A pair of neighbouring arginines was the most distinctive feature of the site on the target, a bacterial pentapeptide repeat-containing protein. Their positive charge called for acidic partners, while the surface beside them offered polar side chains, a proline, an isoleucine and a glutamate. The binder was an 81-residue minibinder.

Target sequence: MARDCPGCNLKDADLRQANLVGANLQGANLQGVDLSRANLRRANLEGANLSGATMLSTNLPGANLKNADLTGADLSGSNLIQADFTGAELDNSIFKNTLQEGSKGLR

Starting binder sequence: MDLSKMSAEELEEFAKEFAKEHFGEEYSEELAKYLEAVRNTKSDEAARKALDYVGNTSSSPPAFYLYYIVYLFIMRLKKEQ

Structure prediction before any mutation:
Amino acid sequence: MARDCPGCNLKDADLRQANLVGANLQGANLQGVDLSRANLRRANLEGANLSGATMLSTNLPGANLKNADLTGADLSGSNLIQADFTGAELDNSIFKNTLQEGSKGLR
Amino acid sequence: MDLSKMSAEELEEFAKEFAKEHFGEEYSEELAKYLEAVRNTKSDEAARKALDYVGNTSSSPPAFYLYYIVYLFIMRLKKEQ
């Protein structure tokens, strides 16, 4: 599957364990997706809709999540080292047991 | 074990030991080459390549922890400069 899909509609998709390293998903509709154990290292998710996403143990180091909608997303167990959440909507999101060193825009 | 108190040298050795334990000797020997390049050059390019190597490993707790160890090694080297 191609890694690049800017603006695409992947609502409720099952992307568990997907290899999305460096993928361009800018502005994609990822509402409700399951990205558990996916590798999104250095992926571009700027402005993506990830509301309600399941992102358990997801590899996101260096990912660009600027202005993404993460409302209600569960990122528990994820690697967020150097990920950039600047401007992201984080209401009701869960960040239990995450690695956050060098990240931006997280509490 | 308190990674915050380890020197860059200790973190490099710990990364190799951890990698050997969880991912095998061949993987650890390859990682060692990337870590040596980071130590010798201290360049952002070498650091990125080392993190790329570990970051392309499976999405698993040991892989995330190894990524963390390598990241701390890189940051500690910069601090010790």
């Amino acid at each position: 599957m191609a890694r690049d899909c800017p603006g695409c509609n992947l609502k409720d998709a099952d992307l568990r364990q997907a290899n999305l390293v460096g993928a361009n998903l800018q502005g994609a509709n990822l509402q409700g997706v399951d990205l558990s154990r996916a590798n999104l290292r250095r992926a571009n998710l700027e402005g993506a809709n990830l509301s309600g996403a399941t992102m358990l143990s997801t590899n996101l180091p260096g990912a660009n999540l600027k202005n993404a909608d993460l409302t209600g997303a569960d990122l528990s167990g994820s690697n967020l080292i150097q990920a950039d959440f600047t401007g992201a909507e984080l209401d009701n999101s869960i960040f239990k047991n995450t690695l956050q060193e060098g990240s931006k825009g997280l509490r | 074990m308190d990674l915050s108190k380890m020197s860059a040298e200790e973190l490099e050795e710990f990364a190799k030991e951890f990698a050997k334990e969880h991912f095998g000797e061949e993987y650890s020997e390859e990682l060692a080459k990337y870590l040596e390049a980071v130590r010798n050059t201290k360049s952002d390019e070498a650091a990125r390549k080392a993190l790329d190597y570990v970051g392309n490993t499976s999405s698993s707790p040991p892989a995330f922890y190894l990524y963390y160890i390598v990241y701390l090694f890189i940051m500690r080297l910069k601090k010790e400069q």

All judgements about binding came from predicted structures; nothing was measured.

The arginine pair was R41 and R42. In the starting model, D52 on the binder's third helix formed salt bridges with both, and N56 on the same helix hydrogen-bonded to R41. In the loop that followed, S59 hydrogen-bonded to the backbone of target R37. The fourth helix supplied aromatic residues: F64 lay against target S57, T58, N59, S78 and N79, while Y67, Y68 and Y71 covered the area around I81 and E101. Each variant below was built on the baseline, the best design up to that point.

### Variant 1: L51->T, N56->Q, T57->Y

Adding L51->T, N56->Q and T57->Y to the binder was predicted to make binding weaker, so the baseline stood. Before the edits, N56 hydrogen-bonded to target R41, L51 made slight contact with R41 and Q82, and T57 grazed N39. The model gave no dependable placement for the new side chains. Glutamine kept the amide of asparagine but was longer, which may have disturbed the R41 contact; the other two edits could equally have been responsible.

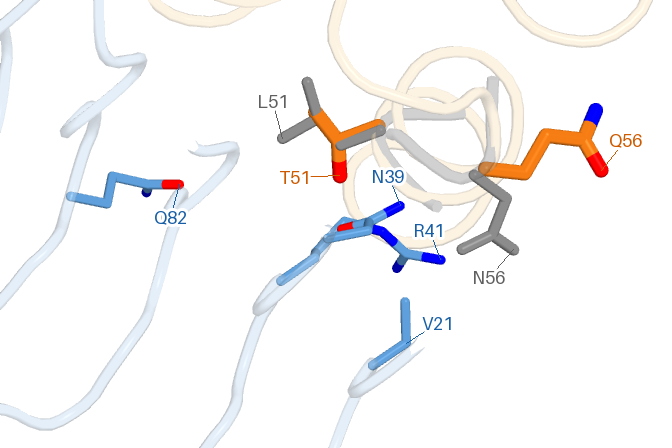
Close-up of L51->T and N56->Q near target V21, N39, R41 and Q82, with old side chains in gray, new ones in orange and target residues in blue. These views use one predicted model apiece and draw its polar contacts as dashes; the text counts only contacts that most of the models share.

### Variant 2: S59->D

With S59->D introduced, the predicted affinity of the binder for the target fell, and the baseline was kept. S59, in the loop between helices 3 and 4, had used its side chain to hydrogen-bond to the backbone of target R37 and had also rested against that residue. D59 made only slight contact with R37. The backbones of binder N56 and S58 gained hydrogen bonds to target N39, but D52 lost its packing against R41 and F64 lost S78. An acid near an arginine might have been expected to help; here the loss of serine's contacts probably mattered more.

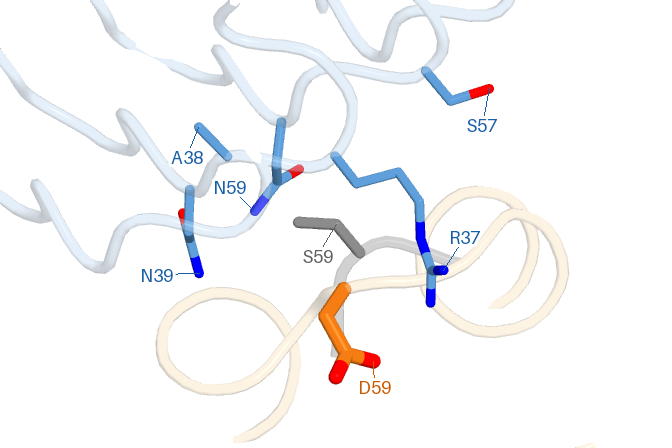
Close-up of S59->D near target R37, A38, N39, S57 and N59.

### Variant 3: F64->P

Following F64->P, the binder–target complex was predicted to show greatly impaired binding, and the edit was dropped. F64, on helix 4, had spread its ring over target S57, T58, N59, S78 and N79. With proline there, the model no longer settled on a reliable interface. A likely reason was the loss of a large aromatic surface, which the smaller proline could not replace.

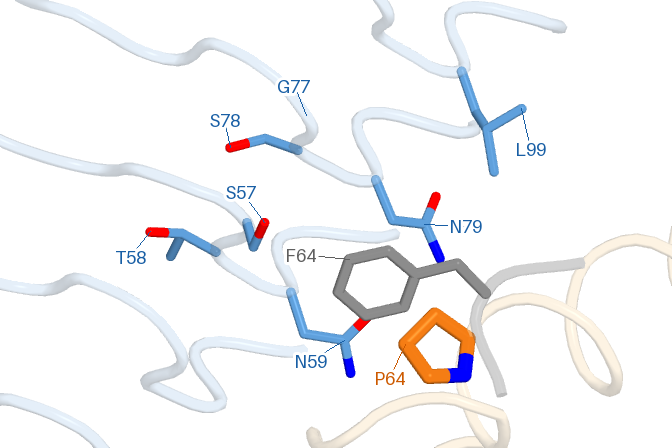
Close-up of F64->P near target S57, T58, N59, G77, S78, N79 and L99.

### Variant 4: N56->D, P62->N, F64->P

In comparison to the baseline, the binder carrying N56->D, P62->N and F64->P showed a large predicted loss of affinity for the target. The baseline did not change. N56 had hydrogen-bonded to target R41, F64 had covered the S57–N59 and S78–N79 surface, and P62 had made no steady contact. None of the three new residues was placed with confidence. The missing aromatic ring at 64 probably contributed, but this combination could not show what N56->D or P62->N did alone.

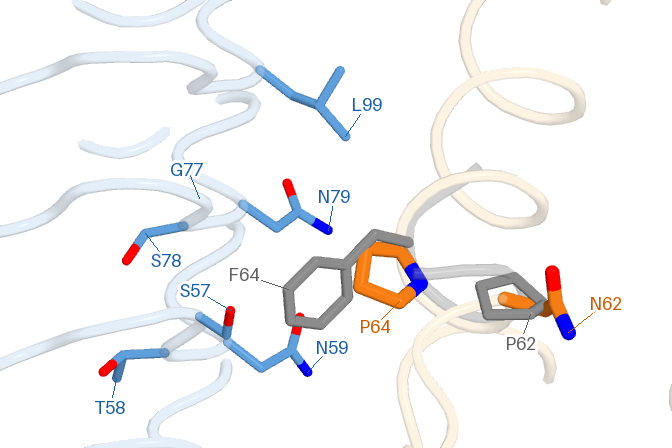
Close-up of P62->N and F64->P near target S57, T58, N59, G77, S78, N79 and L99.

### Variant 5: N56->D, S59->D, F64->P

Once N56->D, S59->D and F64->P were in the sequence, affinity was predicted to be much lower, and the baseline again stood. The edits replaced N56's hydrogen bond to target R41, S59's contacts with R37 and F64's broad aromatic contact. The model offered no trustworthy position for any replacement. Two added negative charges evidently did not make up for the combined changes, though the share of each edit remained unknown.

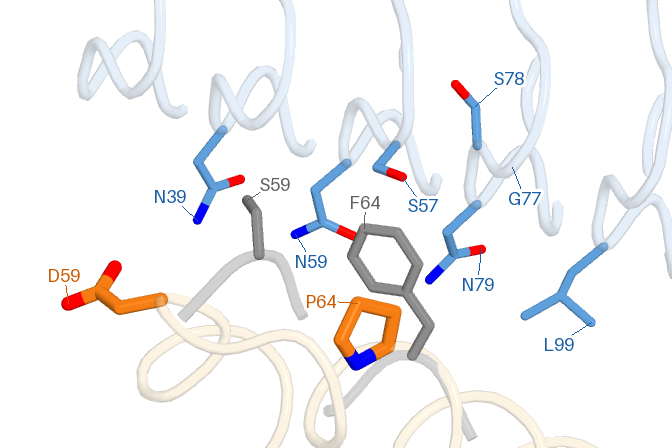
Close-up of S59->D and F64->P near target N39, S57, N59, G77, S78, N79 and L99.

### Variant 6: D52->N

Adding D52->N to the binder was predicted to make binding weaker, and the edit was not carried forward. D52, on helix 3, had formed salt bridges with target R41 and R42 and packed against R41. N52 was similar in size but neutral, and its contacts could not be modelled reliably. The simplest inference was that losing the negative charge beside two arginines cost the interface a favourable attraction.

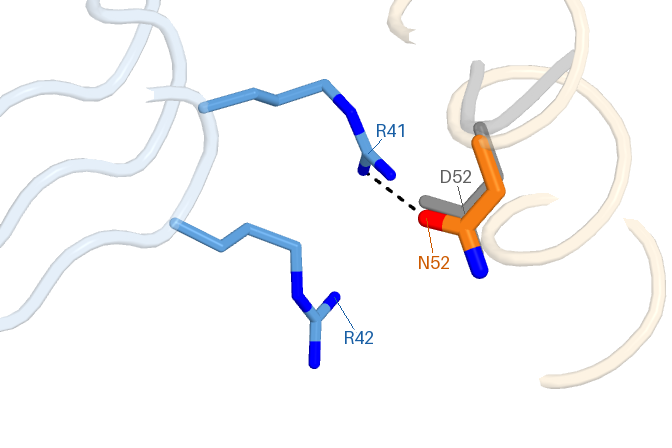
Close-up of D52->N near target R41 and R42.

### Variant 7: F64->L

With F64->L introduced, the predicted affinity of the binder for the target fell sharply, leaving the baseline in place. The phenylalanine on helix 4 had lain across target S57, T58, N59, S78 and N79. Leucine was also greasy, but it was smaller and had no ring, and the model gave it no dependable pose. This suggested that hydrophobicity alone was not enough at position 64.

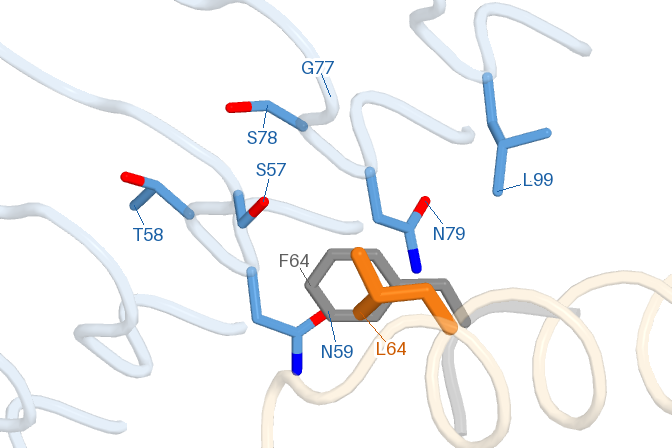
Close-up of F64->L near target S57, T58, N59, G77, S78, N79 and L99.

### Variant 8: L51->Y, S59->N, Y67->F

Following L51->Y, S59->N and Y67->F, the binder–target complex was predicted to show greatly impaired binding, and the baseline stayed. L51 had only brushed target R41 and Q82, S59 had held the backbone of R37, and Y67 on helix 4 had packed against P61 and I81. Afterwards, none of these positions had a reliable modelled contact. The set mixed a much larger side chain, a different polar group and a lost hydroxyl, so no single cause could be assigned.

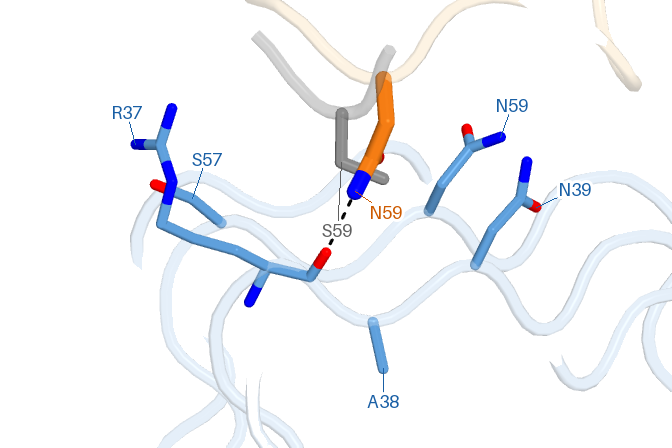
Close-up of S59->N near target R37, A38, N39, S57 and N59.

### Variant 9: Y68->F

In comparison to the baseline, the binder carrying Y68->F showed a large predicted loss of affinity for the target, so the edit was dropped. Y68, on helix 4, had packed against target I81 and E101 and hydrogen-bonded to E101. Phenylalanine kept the ring but lacked the hydroxyl, and its pose was not dependable. Losing the polar partner for E101 was a plausible reason.

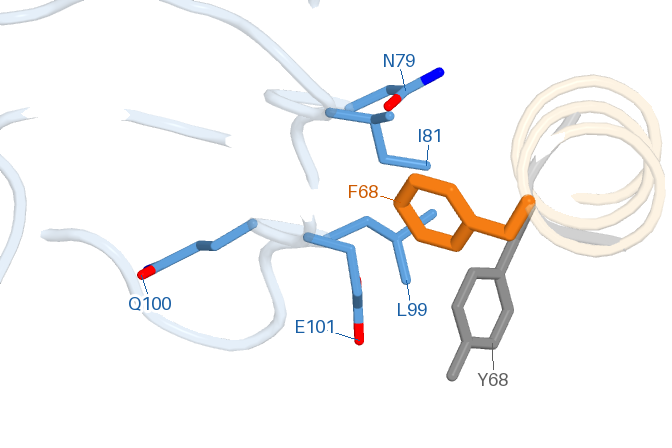
Close-up of Y68->F, laid onto the earlier design's pose, near target N79, I81, L99, Q100 and E101.

### Variant 10: Y68->K

Once Y68->K was in the sequence, affinity was predicted to be higher, and this variant became the baseline. K68 replaced tyrosine's hydrogen bond to target E101 with a salt bridge, kept contact with I81 and added L99. Elsewhere, the backbone of binder G55 gained a hydrogen bond to R41. The likely benefit was a positive charge facing the negative E101, on a side chain long enough to keep nonpolar contact too.

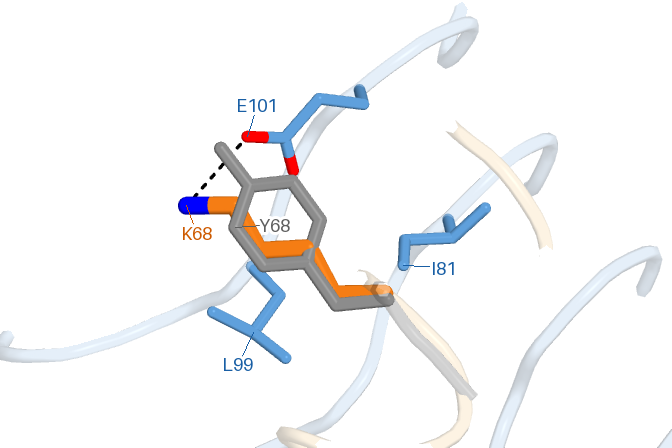
Close-up of Y68->K near target I81, L99 and E101.

### Variant 11: F64->Y

Adding F64->Y to the binder was predicted to make binding weaker, so the baseline with K68 stood. Y64 kept the aromatic contact with target S57, T58, N59 and N79, and its side chain gained hydrogen bonds to the backbone of S57 and N59. It lost contact with S78. On paper the exchange looked favourable, and the listed contacts did not explain the decline.

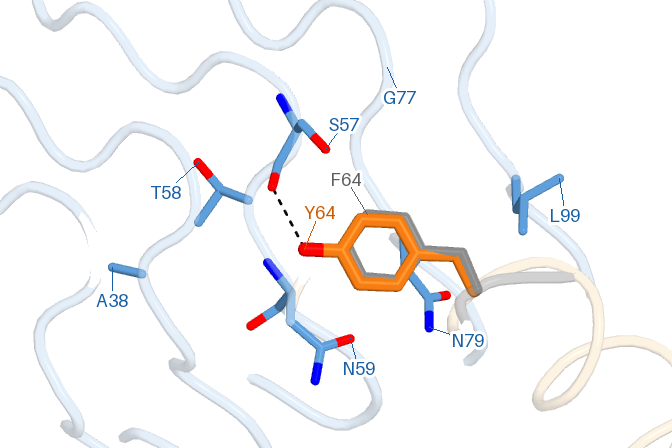
Close-up of F64->Y near target A38, S57, T58, N59, G77, N79 and L99.

### Variant 12: N56->D

With N56->D introduced, the predicted affinity of the binder for the target rose, and the edit was carried forward. N56, near the end of helix 3, had hydrogen-bonded to target R41; D56 formed a salt bridge with it instead. The backbone hydrogen bond from binder G55 to R41 disappeared. The gain was consistent with a negative charge suiting the arginine better than a neutral amide.

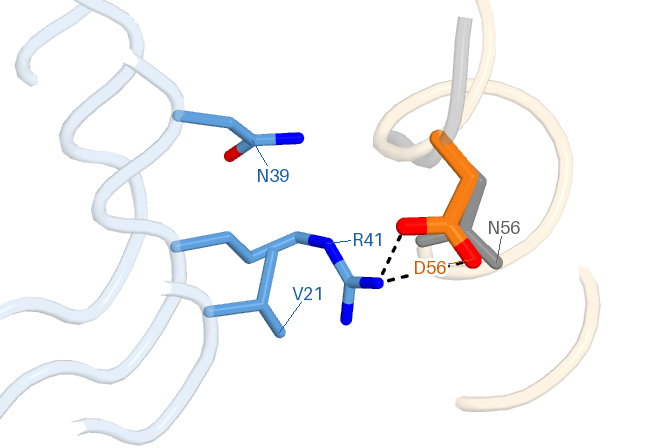
Close-up of N56->D near target V21, N39 and R41.

### Variant 13: S59->M, Y65->Q, K68->R

Following S59->M, Y65->Q and K68->R, the binder–target complex was predicted to show improved binding, and all three edits joined the baseline. S59 had hydrogen-bonded to the backbone of target R37 and A38; M59 gave that up and packed against R37, N39 and N59. Position 65 made only slight contact with L99 before and after, and R68 preserved lysine's salt bridge with E101 and its packing. D56 also gained a hydrogen bond to N39. The broader contact of methionine may have helped, but the edits were not separated.

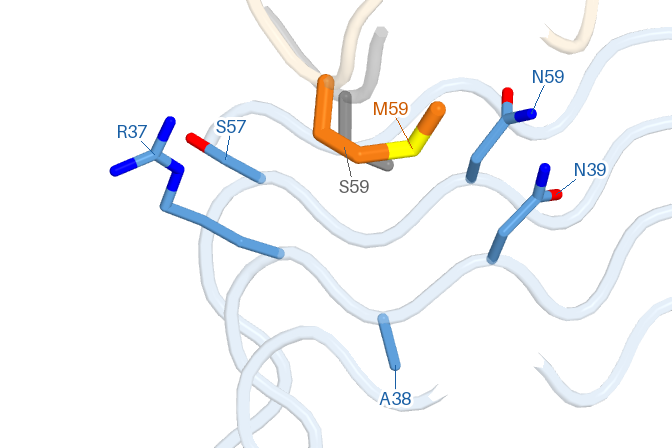
Close-up of S59->M near target R37, A38, N39, S57 and N59.

### Variant 14: R48->E, D52->A, F64->Y

In comparison to the baseline, the binder carrying R48->E, D52->A and F64->Y showed a predicted gain in affinity for the target, and it became the new baseline. On helix 3, R48 had sat close to target R42, like charge against like; E48 formed salt bridges with R41 and R42. D52 had made those same bridges, and A52 kept only slight contact with R41. Y64 again combined aromatic packing with hydrogen bonds to the backbone of S57 and N59. Replacing a repulsion with an attraction at 48 was a reasonable explanation, though the individual effects were not isolated.

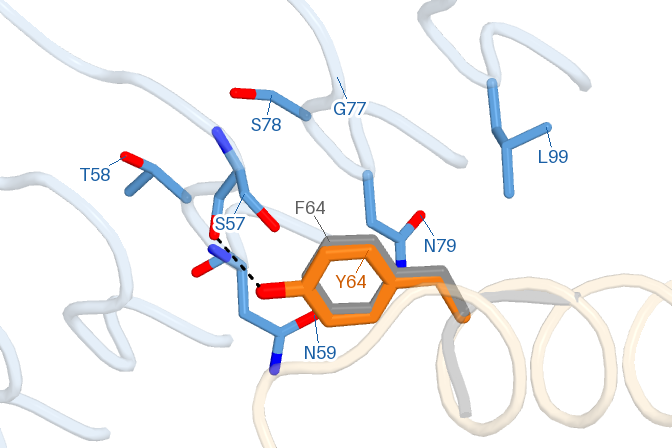
Close-up of F64->Y near target S57, T58, N59, G77, S78, N79 and L99.

### Variant 15: M59->L

Once M59->L was in the sequence, affinity was predicted to be lower, and M59 was retained. In the baseline, methionine had packed against target R37, A38, N39 and N59. Leucine kept N39 and N59 but lost R37 and A38. Its shorter side chain probably covered less of the surface, even though both residues were nonpolar.

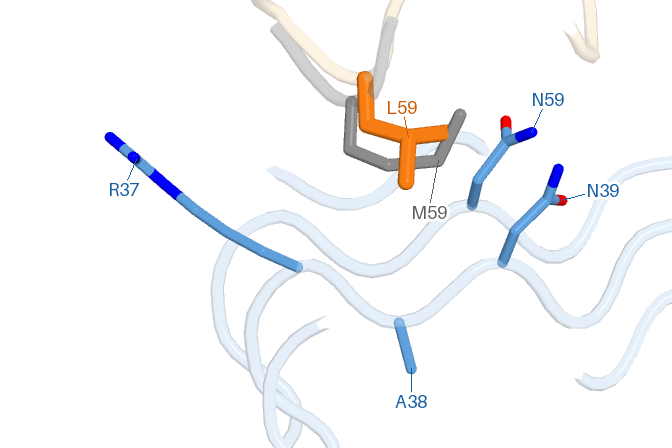
Close-up of M59->L near target R37, A38, N39 and N59.

### Variant 16: E48->R, D56->S, M59->V

Adding E48->R, D56->S and M59->V to the binder was predicted to make binding much weaker, and the baseline stood. E48 had bridged target R41 and R42, D56 had bridged R41 and hydrogen-bonded to N39, and M59 had packed along R37, A38, N39 and N59. The model could not place the replacements reliably. Removing two acids beside the arginines was a likely contributor, but the smaller valine changed at the same time.

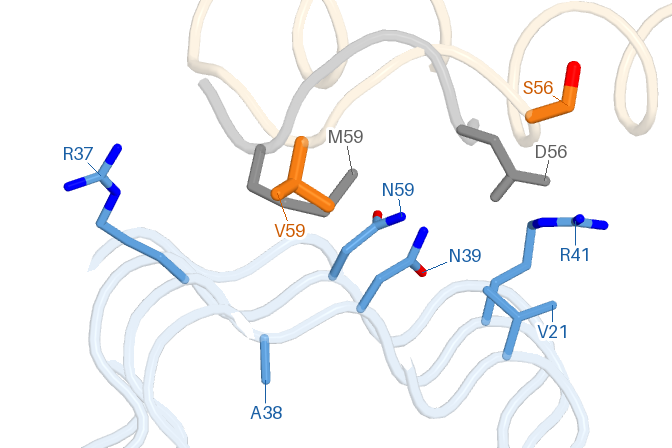
Close-up of D56->S and M59->V near target V21, R37, A38, N39, R41 and N59.

### The overall best and what this target wants

The best design overall was variant 14, predicted to bind far better than the starting binder.

Final binder sequence: MDLSKMSAEELEEFAKEFAKEHFGEEYSEELAKYLEAVRNTKSDEAAEKALAYVGDTSMSPPAYQLYRIVYLFIMRLKKEQ

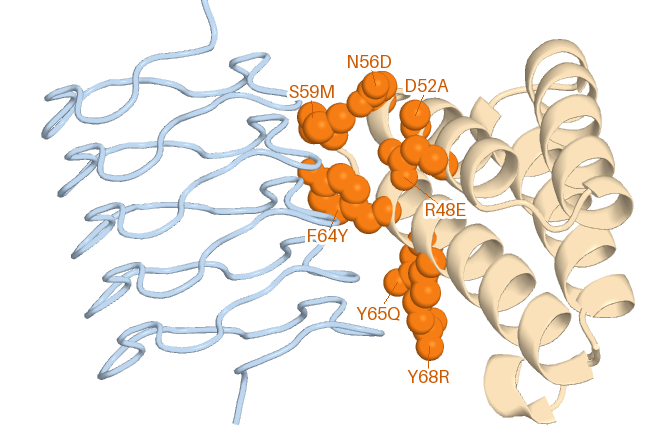
The whole final complex, with the target in pale blue, the binder in pale orange and the side chains that differ from the start as orange spheres.

The predictions favored negative charge from helix 3 toward target R41 and R42. Aspartate at 56 had the clearest support, since it helped as a single edit. Glutamate at 48 did well only in a combination. Neutralising D52 alone hurt, yet alanine was tolerated there once E48 was present, so the acid's position seemed adjustable.

On helix 4, position 68 wanted a positive side chain facing target E101: lysine helped alone, arginine was accepted in a group, and phenylalanine was strongly disfavored. Position 64 needed an aromatic residue; proline and leucine were both large losses. Tyrosine there depended on context, losing alone and winning later with other edits. Y67 and Y71 covered the area around I81, but Y67 was changed only in a combination and Y71 never was, so their needs remained less certain.

In the loop, position 59 favored the long, flexible methionine, though its arrival came with other edits. Leucine was worse there, as was aspartate in place of the original serine. The predictions advised against placing positive charge near the arginine pair, removing the acids that face it without a substitute, or trimming the ring at 64.